Designing a nanobody against acyl-coenzyme A thioesterase 13

A tyrosine on a helix, aromatic yet able to hydrogen-bond, is the landmark of this site on acyl-coenzyme A thioesterase 13 isoform X2 from Schizophora flies. All structures and outcomes here come from computer prediction, with no laboratory measurement behind them.

The target, possibly one domain of the protein: MFKVTGGGDGRCIGEFRVAKSHLNAAGTLHGGFIATIVDHVTSYALMSTDSHPGTSVDLRVSYMSPAKESDDVIVDATTLKVGKSLAFIDCVLRKKSDGTIIAKGGQTKYVNFKK

The starting nanobody, our first lead: QVQLQESGGGLVQAGGSLRLSCAASGSLSDAVIAGWYRQAPGKQRELVAAIGDTSPFIYANSVKGRFTISRDNAANTVYLQMNSLKPEDTAVYYCNVERFGPDGRIAEYWGQGTQVTVSS

Backbone model:
Amino acid sequence: MFKVTGGGDGRCIGEFRVAKSHLNAAGTLHGGFIATIVDHVTSYALMSTDSHPGTSVDLRVSYMSPAKESDDVIVDATTLKVGKSLAFIDCVLRKKSDGTIIAKGGQTKYVNFKK
Amino acid sequence: QVQLQESGGGLVQAGGSLRLSCAASGSLSDAVIAGWYRQAPGKQRELVAAIGDTSPFIYANSVKGRFTISRDNAANTVYLQMNSLKPEDTAVYYCNVERFGPDGRIAEYWGQGTQVTVSS
């Protein structure tokens, strides 16, 4: 279960506990699930700027350490810039227990729509 | 799976207050974001306020200082307290809840809306 625990003003902080349904065959947090989390949480970070929600231009994820069932994961996204046409948002996933970086990512979104 | 029903709308004079409620048929404890949107005639639906687990996440600039969003997970209800109402607040107000499914996809739930009319 994912919870937004903080944010506003271009930031979104949330957390979830890794469940069996989130695992790949090797028993670690699925890279595709991480990419989906990055997509949504960066979008929430942008939402907190009162910007148009936009549409994705790119989605980037670098996987750095595995996470396993029952790990608590902090997801922290920050809007870096909202331009006229493009918004840039970064995101980091960390183990809550020790701060180990699980993944870093981000999204570029096209936002030049009528509100 | 989750059904949302808004209530609390109506006719009110400018400067007045209303409290909107959004009752969910299922648990809200796993909702990632809950929020209120509004749509005036001839206009696009716009975000009014959204709340994460316990803290408001954003208010539209047009309602800051006048509206307060809250949620009560035990009651499976999201609220919008609307004070100092203006004729420009006249709209249908919609409740929205978003949840992550098991595959990480967003499930969105919307209510049918409640009319708020602010007379001058």

Numbering runs sequentially along each chain, not by an antibody scheme. Mutations are always in the binder, whose three recognition loops are CDR1, CDR2 and CDR3.

Design 1. This variant has isoleucine in place of Val32 in CDR1 and leucines in place of Phe100 and Gly104 in CDR3, and its predicted binding is stronger than the starting nanobody's. Ile32 stays against target Phe2 and Tyr44. Leu100 trades target Phe2, Ile37, His40 and Tyr44 for Phe33. Position 104 gives up a backbone hydrogen bond to target His40 and packs against His22 and Phe33. Added nonpolar contact may help, though the credit cannot be divided. All three mutations carry forward.

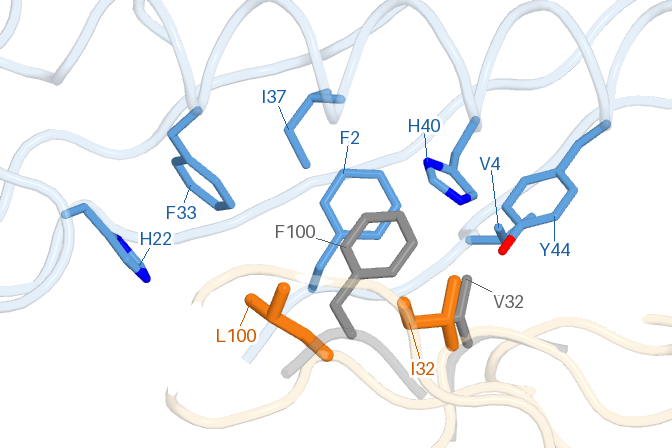
Leu100 and Ile32 near target Phe2, Phe33 and Tyr44, with old side chains gray, new ones orange and target residues blue. Here and below, any dashes link polar atoms that lie close in one sampled model; the text counts only contacts that most of the models share.

Design 2. With histidine in place of Glu98 in CDR3, the binder is expected to hold the target more tightly. Both residues hydrogen-bond to and lie against target Tyr44, so the contacts leave the gain unexplained. Perhaps a largely neutral ring suits the tyrosine better than a carboxylate does. His98 joins the current lead.

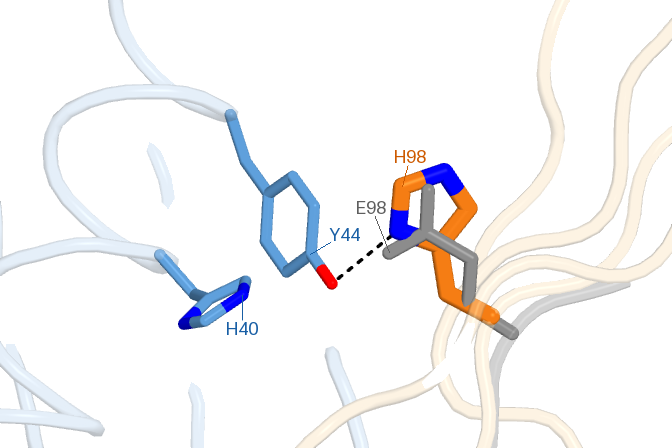
Histidine in place of Glu98, with target His40 and Tyr44.

Design 3. The variant with valine in place of Ile32 is a far weaker predicted binder than the current lead. Valine still touches target Phe2 and Tyr44, but CDR3 shifts its contacts: Leu100 leaves target Phe33, and Leu104 exchanges His22 for Thr36 and His40. Isoleucine's extra carbon may help seat the whole interface, and it stays.

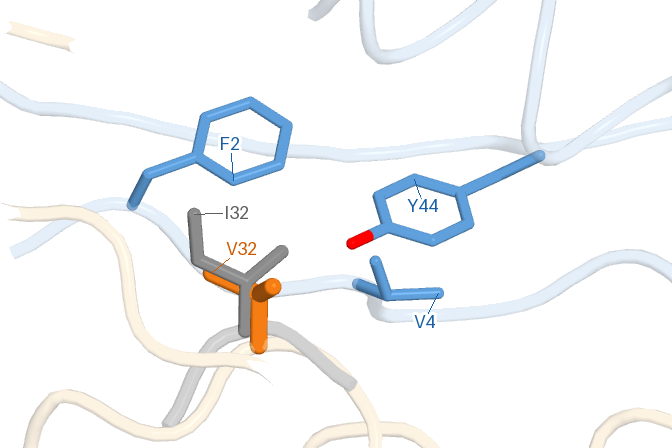
Valine in place of Ile32, with target Phe2, Val4 and Tyr44.

Design 4. Tyrosine goes in place of Ser29, leucines in place of Gly52 and Ile58, and tryptophan in place of Leu104, and modelled affinity falls sharply. No reliable bound arrangement emerges. In the current lead, Gly52 in CDR2 grazes target Val4 and Leu104 rests on Ser21, His22 and Phe33, so crowding at either is plausible but unproven.

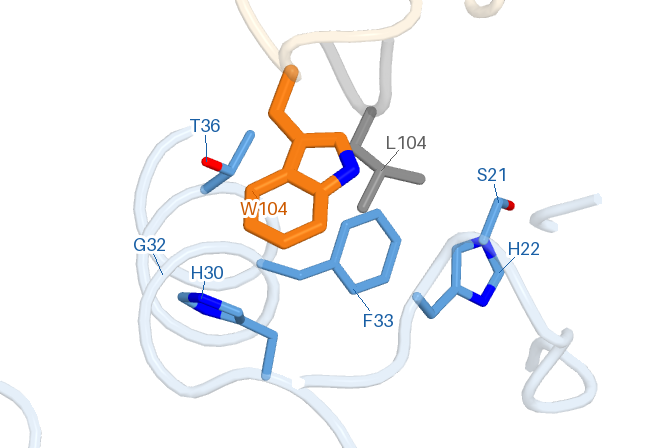
Tryptophan in place of Leu104, with target Ser21, His22 and Phe33.

Design 5. This variant has glutamate in place of Ser55, phenylalanine in place of Ile58, leucine in place of Gly101 and arginine in place of Pro102, and its computed binding is stronger than the current lead's. Only position 58, in CDR2, touches the target steadily, its broader ring reaching Asp50 as well as Ser48. Binder Ile33 and Phe57 gain target Met47, while Phe57 leaves Val4, Cys12 and Tyr44. The other mutations could act through loop shape, and all four carry forward.

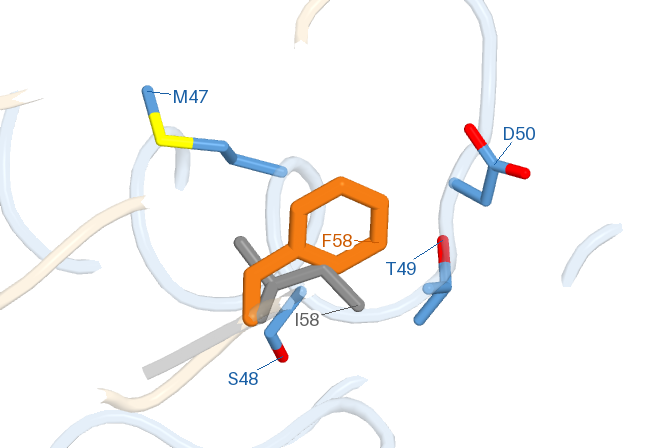
Phenylalanine in place of Ile58, with target Met47, Ser48 and Asp50.

Design 6. With asparagine in place of Asp30 in CDR1, the binder is predicted to bind about as tightly as the current lead. Either residue only brushes target Met1, so the charge seems unimportant. Asp30 stays.

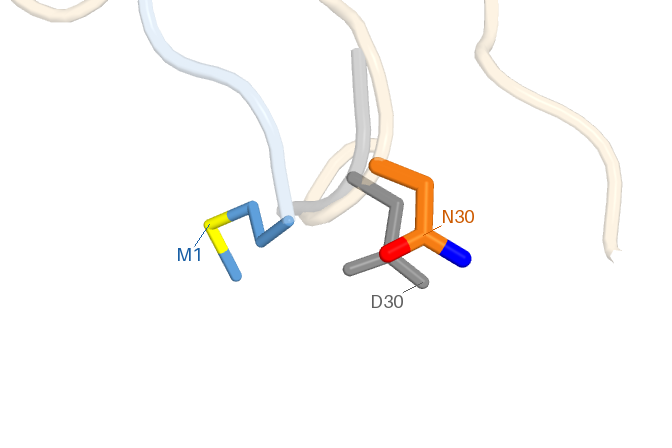
Asparagine in place of Asp30, with target Met1.

Design 7. The variant with tyrosine in place of Ser29, methionine in place of Asp53 and threonine in place of Ile106 is a much weaker binder in the model. Tyr29 and Met53 gain contact with target Met1, but position 53 in CDR2 loses its backbone hydrogen bond to Val4. The smaller Thr106 in CDR3 keeps target His40 but drops Thr36. Binder His98 also leaves target Tyr44, and Leu100 leaves Phe33. These losses apparently outweigh the peripheral gains.

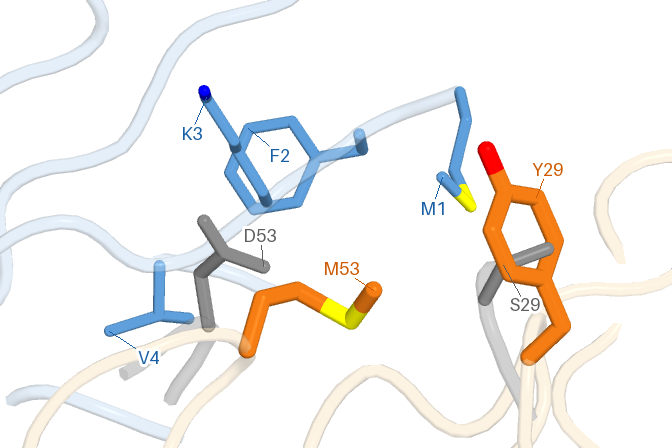
Methionine in place of Asp53 and tyrosine in place of Ser29, with target Met1, Lys3 and Val4.

Design 8. Aspartate goes in place of Glu55, lysine in place of Arg99 and glycine in place of Leu104, and predicted affinity falls. Positions 55 and 99 keep their charges and still have no steady target contact. The likelier cause is glycine, which lacks a side chain to cover target His22 and Phe33 and only skims Phe33 and Thr36.

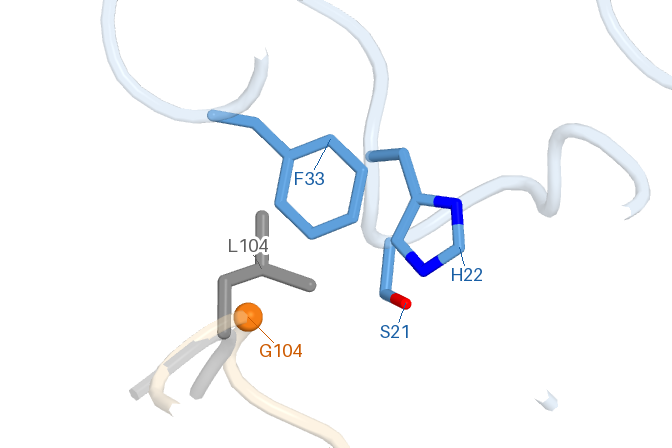
Glycine in place of Leu104, with target Ser21, His22 and Phe33.

Design 9. This variant has threonine in place of Ser29, isoleucine in place of Phe57 and tyrosine in place of Leu104, and its modelled binding is weaker than the current lead's. Thr29, like serine, hardly reaches target Met1. Ile57 keeps target Gly7 but loses Met47 and Ser48, which the ring covered. Tyr104 keeps target Phe33, trading His22 for a hydrogen bond to the Ser21 backbone. Lost packing at either position could be responsible.

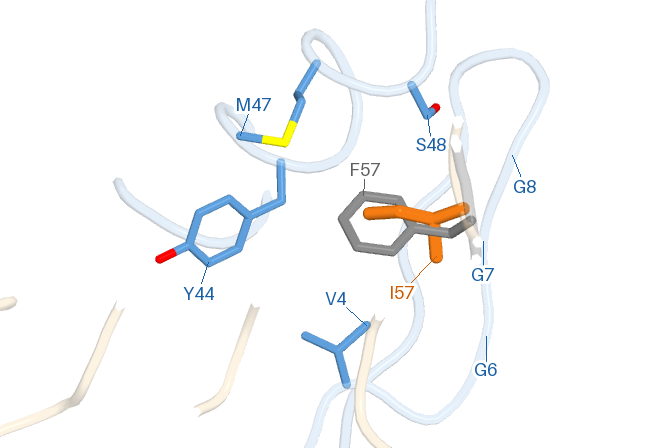
Isoleucine in place of Phe57, with target Gly7, Met47 and Ser48.

Design 10. With isoleucine in place of Ser29, glutamate in place of Asp30 and tyrosine in place of Leu104, the binder is expected to bind far less tightly. Ile29 now lies against target Met1, which Glu30 merely grazes. Tyr104 again swaps target His22 for the Ser21 bond, and in both Tyr104 designs binder Ile33 loses target Met47 and Ile106 loses Thr36. The larger ring may displace the binder, though the contacts do not explain this steeper drop.

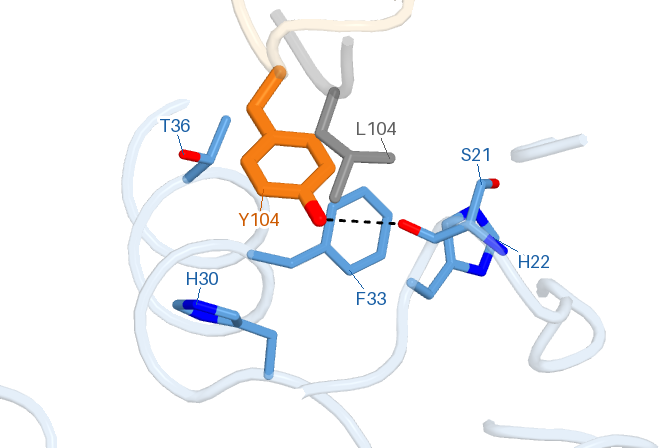
Tyrosine in place of Leu104, with target Ser21, His22 and Phe33.

Design 11. The variant with threonine in place of Ser29 alone is essentially no different from the current lead in predicted binding. Contact with target Met1 remains marginal, and Ser29 stays. This suggests that the loss in design 9 comes from position 57, position 104 or both.

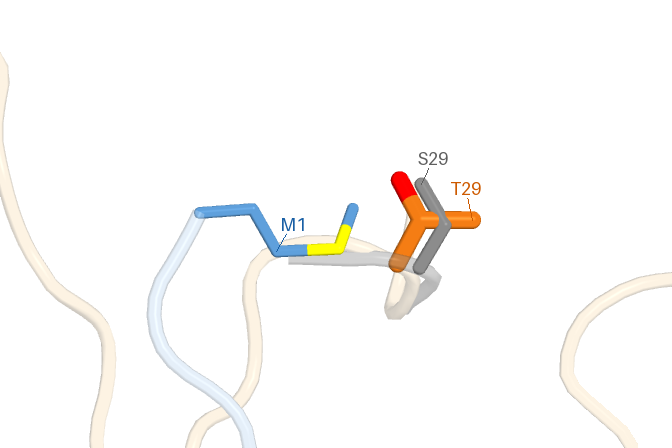
Threonine in place of Ser29, with target Met1.

Design 12. Glutamine goes in place of Asp53, arginine in place of His98 and alanine in place of Ile106, and computed affinity falls steeply. Gln53 preserves the contacts with target Lys3 and Val4. Arg98 abandons target Tyr44 for Met47, while the short Ala106 loses Thr36 and scarcely reaches His40. Binder Leu100 and Leu104 shift too, leaving target Phe33 and His22 respectively. The CDR3 mutations are the likelier causes.

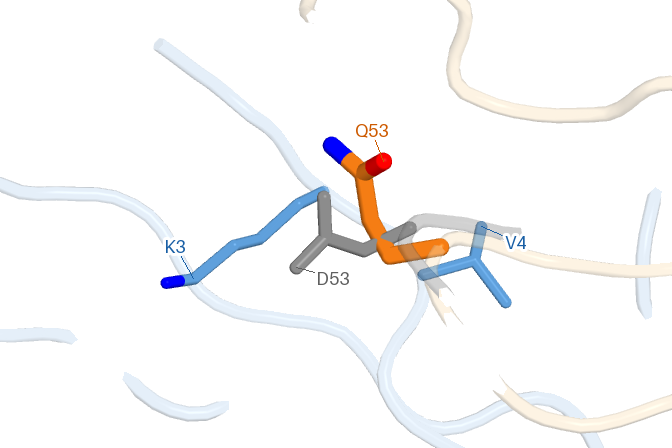
Glutamine in place of Asp53, with target Lys3 and Val4.

Design 13. This variant has valine in place of Asp30, isoleucine in place of Gly52 and tryptophan in place of Asp53, and its predicted binding is far weaker than the current lead's. The model cannot place it with confidence. As in design 4, a bulky residue replaces Gly52, and it may obstruct the neighboring backbone bond to target Val4, although neither design isolates it.

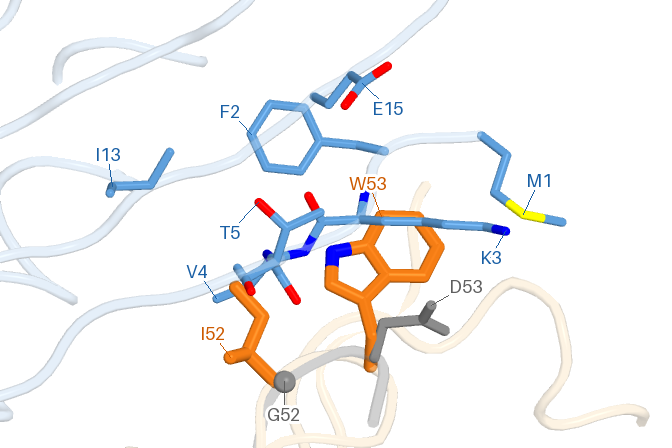
Tryptophan in place of Asp53 and isoleucine in place of Gly52, laid onto the earlier design's pose beside target Lys3 and Val4.

Design 14. With glutamates in place of Asp30 and Asp53, tryptophan in place of Leu100 and aspartate in place of Leu104, the binder is expected to bind much less tightly. Glu30 meets target Met1, Glu53 forms a salt bridge with Lys3, Trp100 adds Phe2 and Ile37 to Phe33, and Asp104 hydrogen-bonds to Ser21 and His22. Binder Ile106 loses target Thr36. These mostly richer contacts do not explain the outcome, but stripping water from a carboxylate beside target Phe33 may be costly.

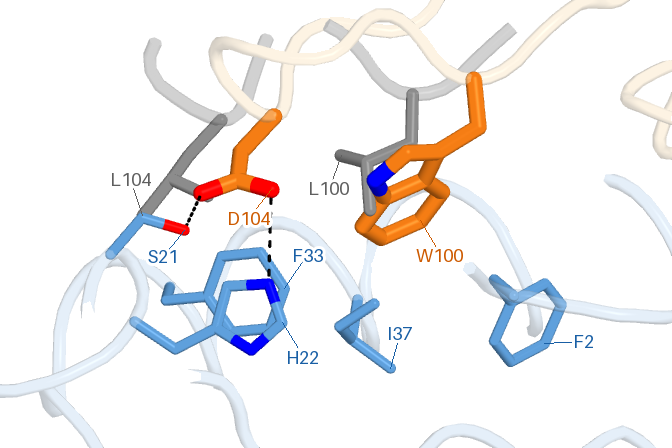
Aspartate in place of Leu104 and tryptophan in place of Leu100, with target Ser21, His22 and Phe33.

Design 15. The variant with glutamate in place of Leu104 is a weaker predicted binder than the current lead. It still lies against target His22 and Phe33, so this single mutation suggests that the patch prefers a nonpolar side chain to a negative charge.

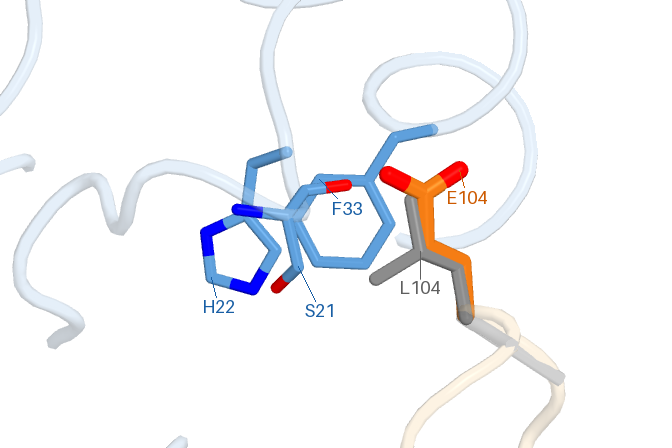
Glutamate in place of Leu104, with target Ser21, His22 and Phe33.

Design 16. Serines go in place of Asp30 and Asp53, threonine in place of Ile33 and leucine in place of Ala50, and modelled affinity falls. Ser30 remains peripheral, and Ser53 adds a hydrogen bond to the target Val4 backbone. Thr33 in CDR1 keeps target Val4 and Tyr44 but loses Met47. Leu50 in CDR2 now presses on that methionine, while binder Phe57 moves off it toward target Val4 and Tyr44. Disturbed packing around Met47 may be the cost.

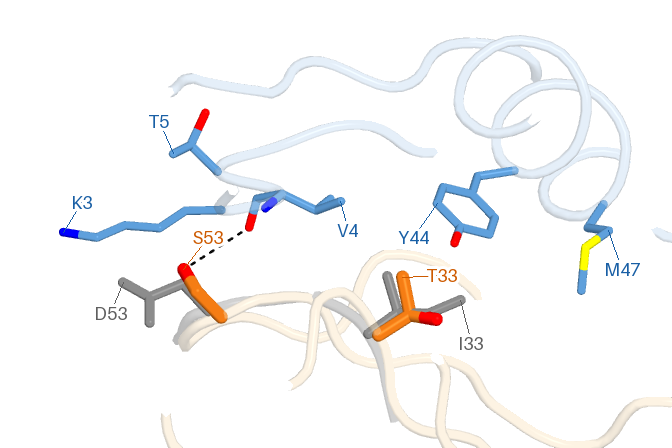
Serine in place of Asp53 and threonine in place of Ile33, with target Val4, Tyr44 and Met47.

The best overall is design 5, which carries the mutations of designs 1 and 2 as well. It has a confidently modelled interface and is predicted to bind far more strongly than the starting nanobody.

Its sequence: QVQLQESGGGLVQAGGSLRLSCAASGSLSDAIIAGWYRQAPGKQRELVAAIGDTEPFFYANSVKGRFTISRDNAANTVYLQMNSLKPEDTAVYYCNVHRLLRDLRIAEYWGQGTQVTVSS

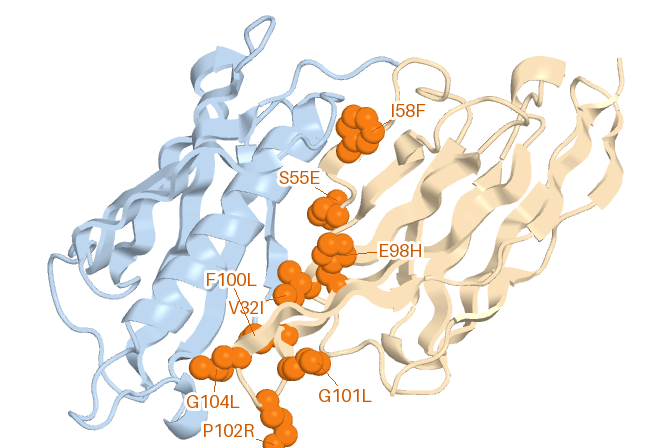
The final complex, target pale blue and binder pale orange, with side chains that differ from the start as orange spheres.

The predictions favor a largely nonpolar binding surface with a few well-placed hydrogen bonds. Single mutations give the firmest evidence: isoleucine at binder position 32 against target Phe2 and Tyr44, histidine at 98 bonding to Tyr44, and leucine at 104 over His22 and Phe33. Grouped mutations support, less certainly, Leu100 on target Phe33, Ile106 on Thr36 and His40, Ile33 on Val4, Tyr44 and Met47, and aromatic rings at 57 and 58 along Met47, Ser48 and Asp50. They also favor keeping the backbone bond from binder position 53 to target Val4.

Binder positions 29 and 30 tolerate conservative changes. The predictions argue against shortening Ile32 or putting negative charge at 104 and, more tentatively, against bulk at 52, small residues at 106, and glycine or large aromatics at 104. Extra hydrogen bonds or a salt bridge do not by themselves ensure stronger predicted binding.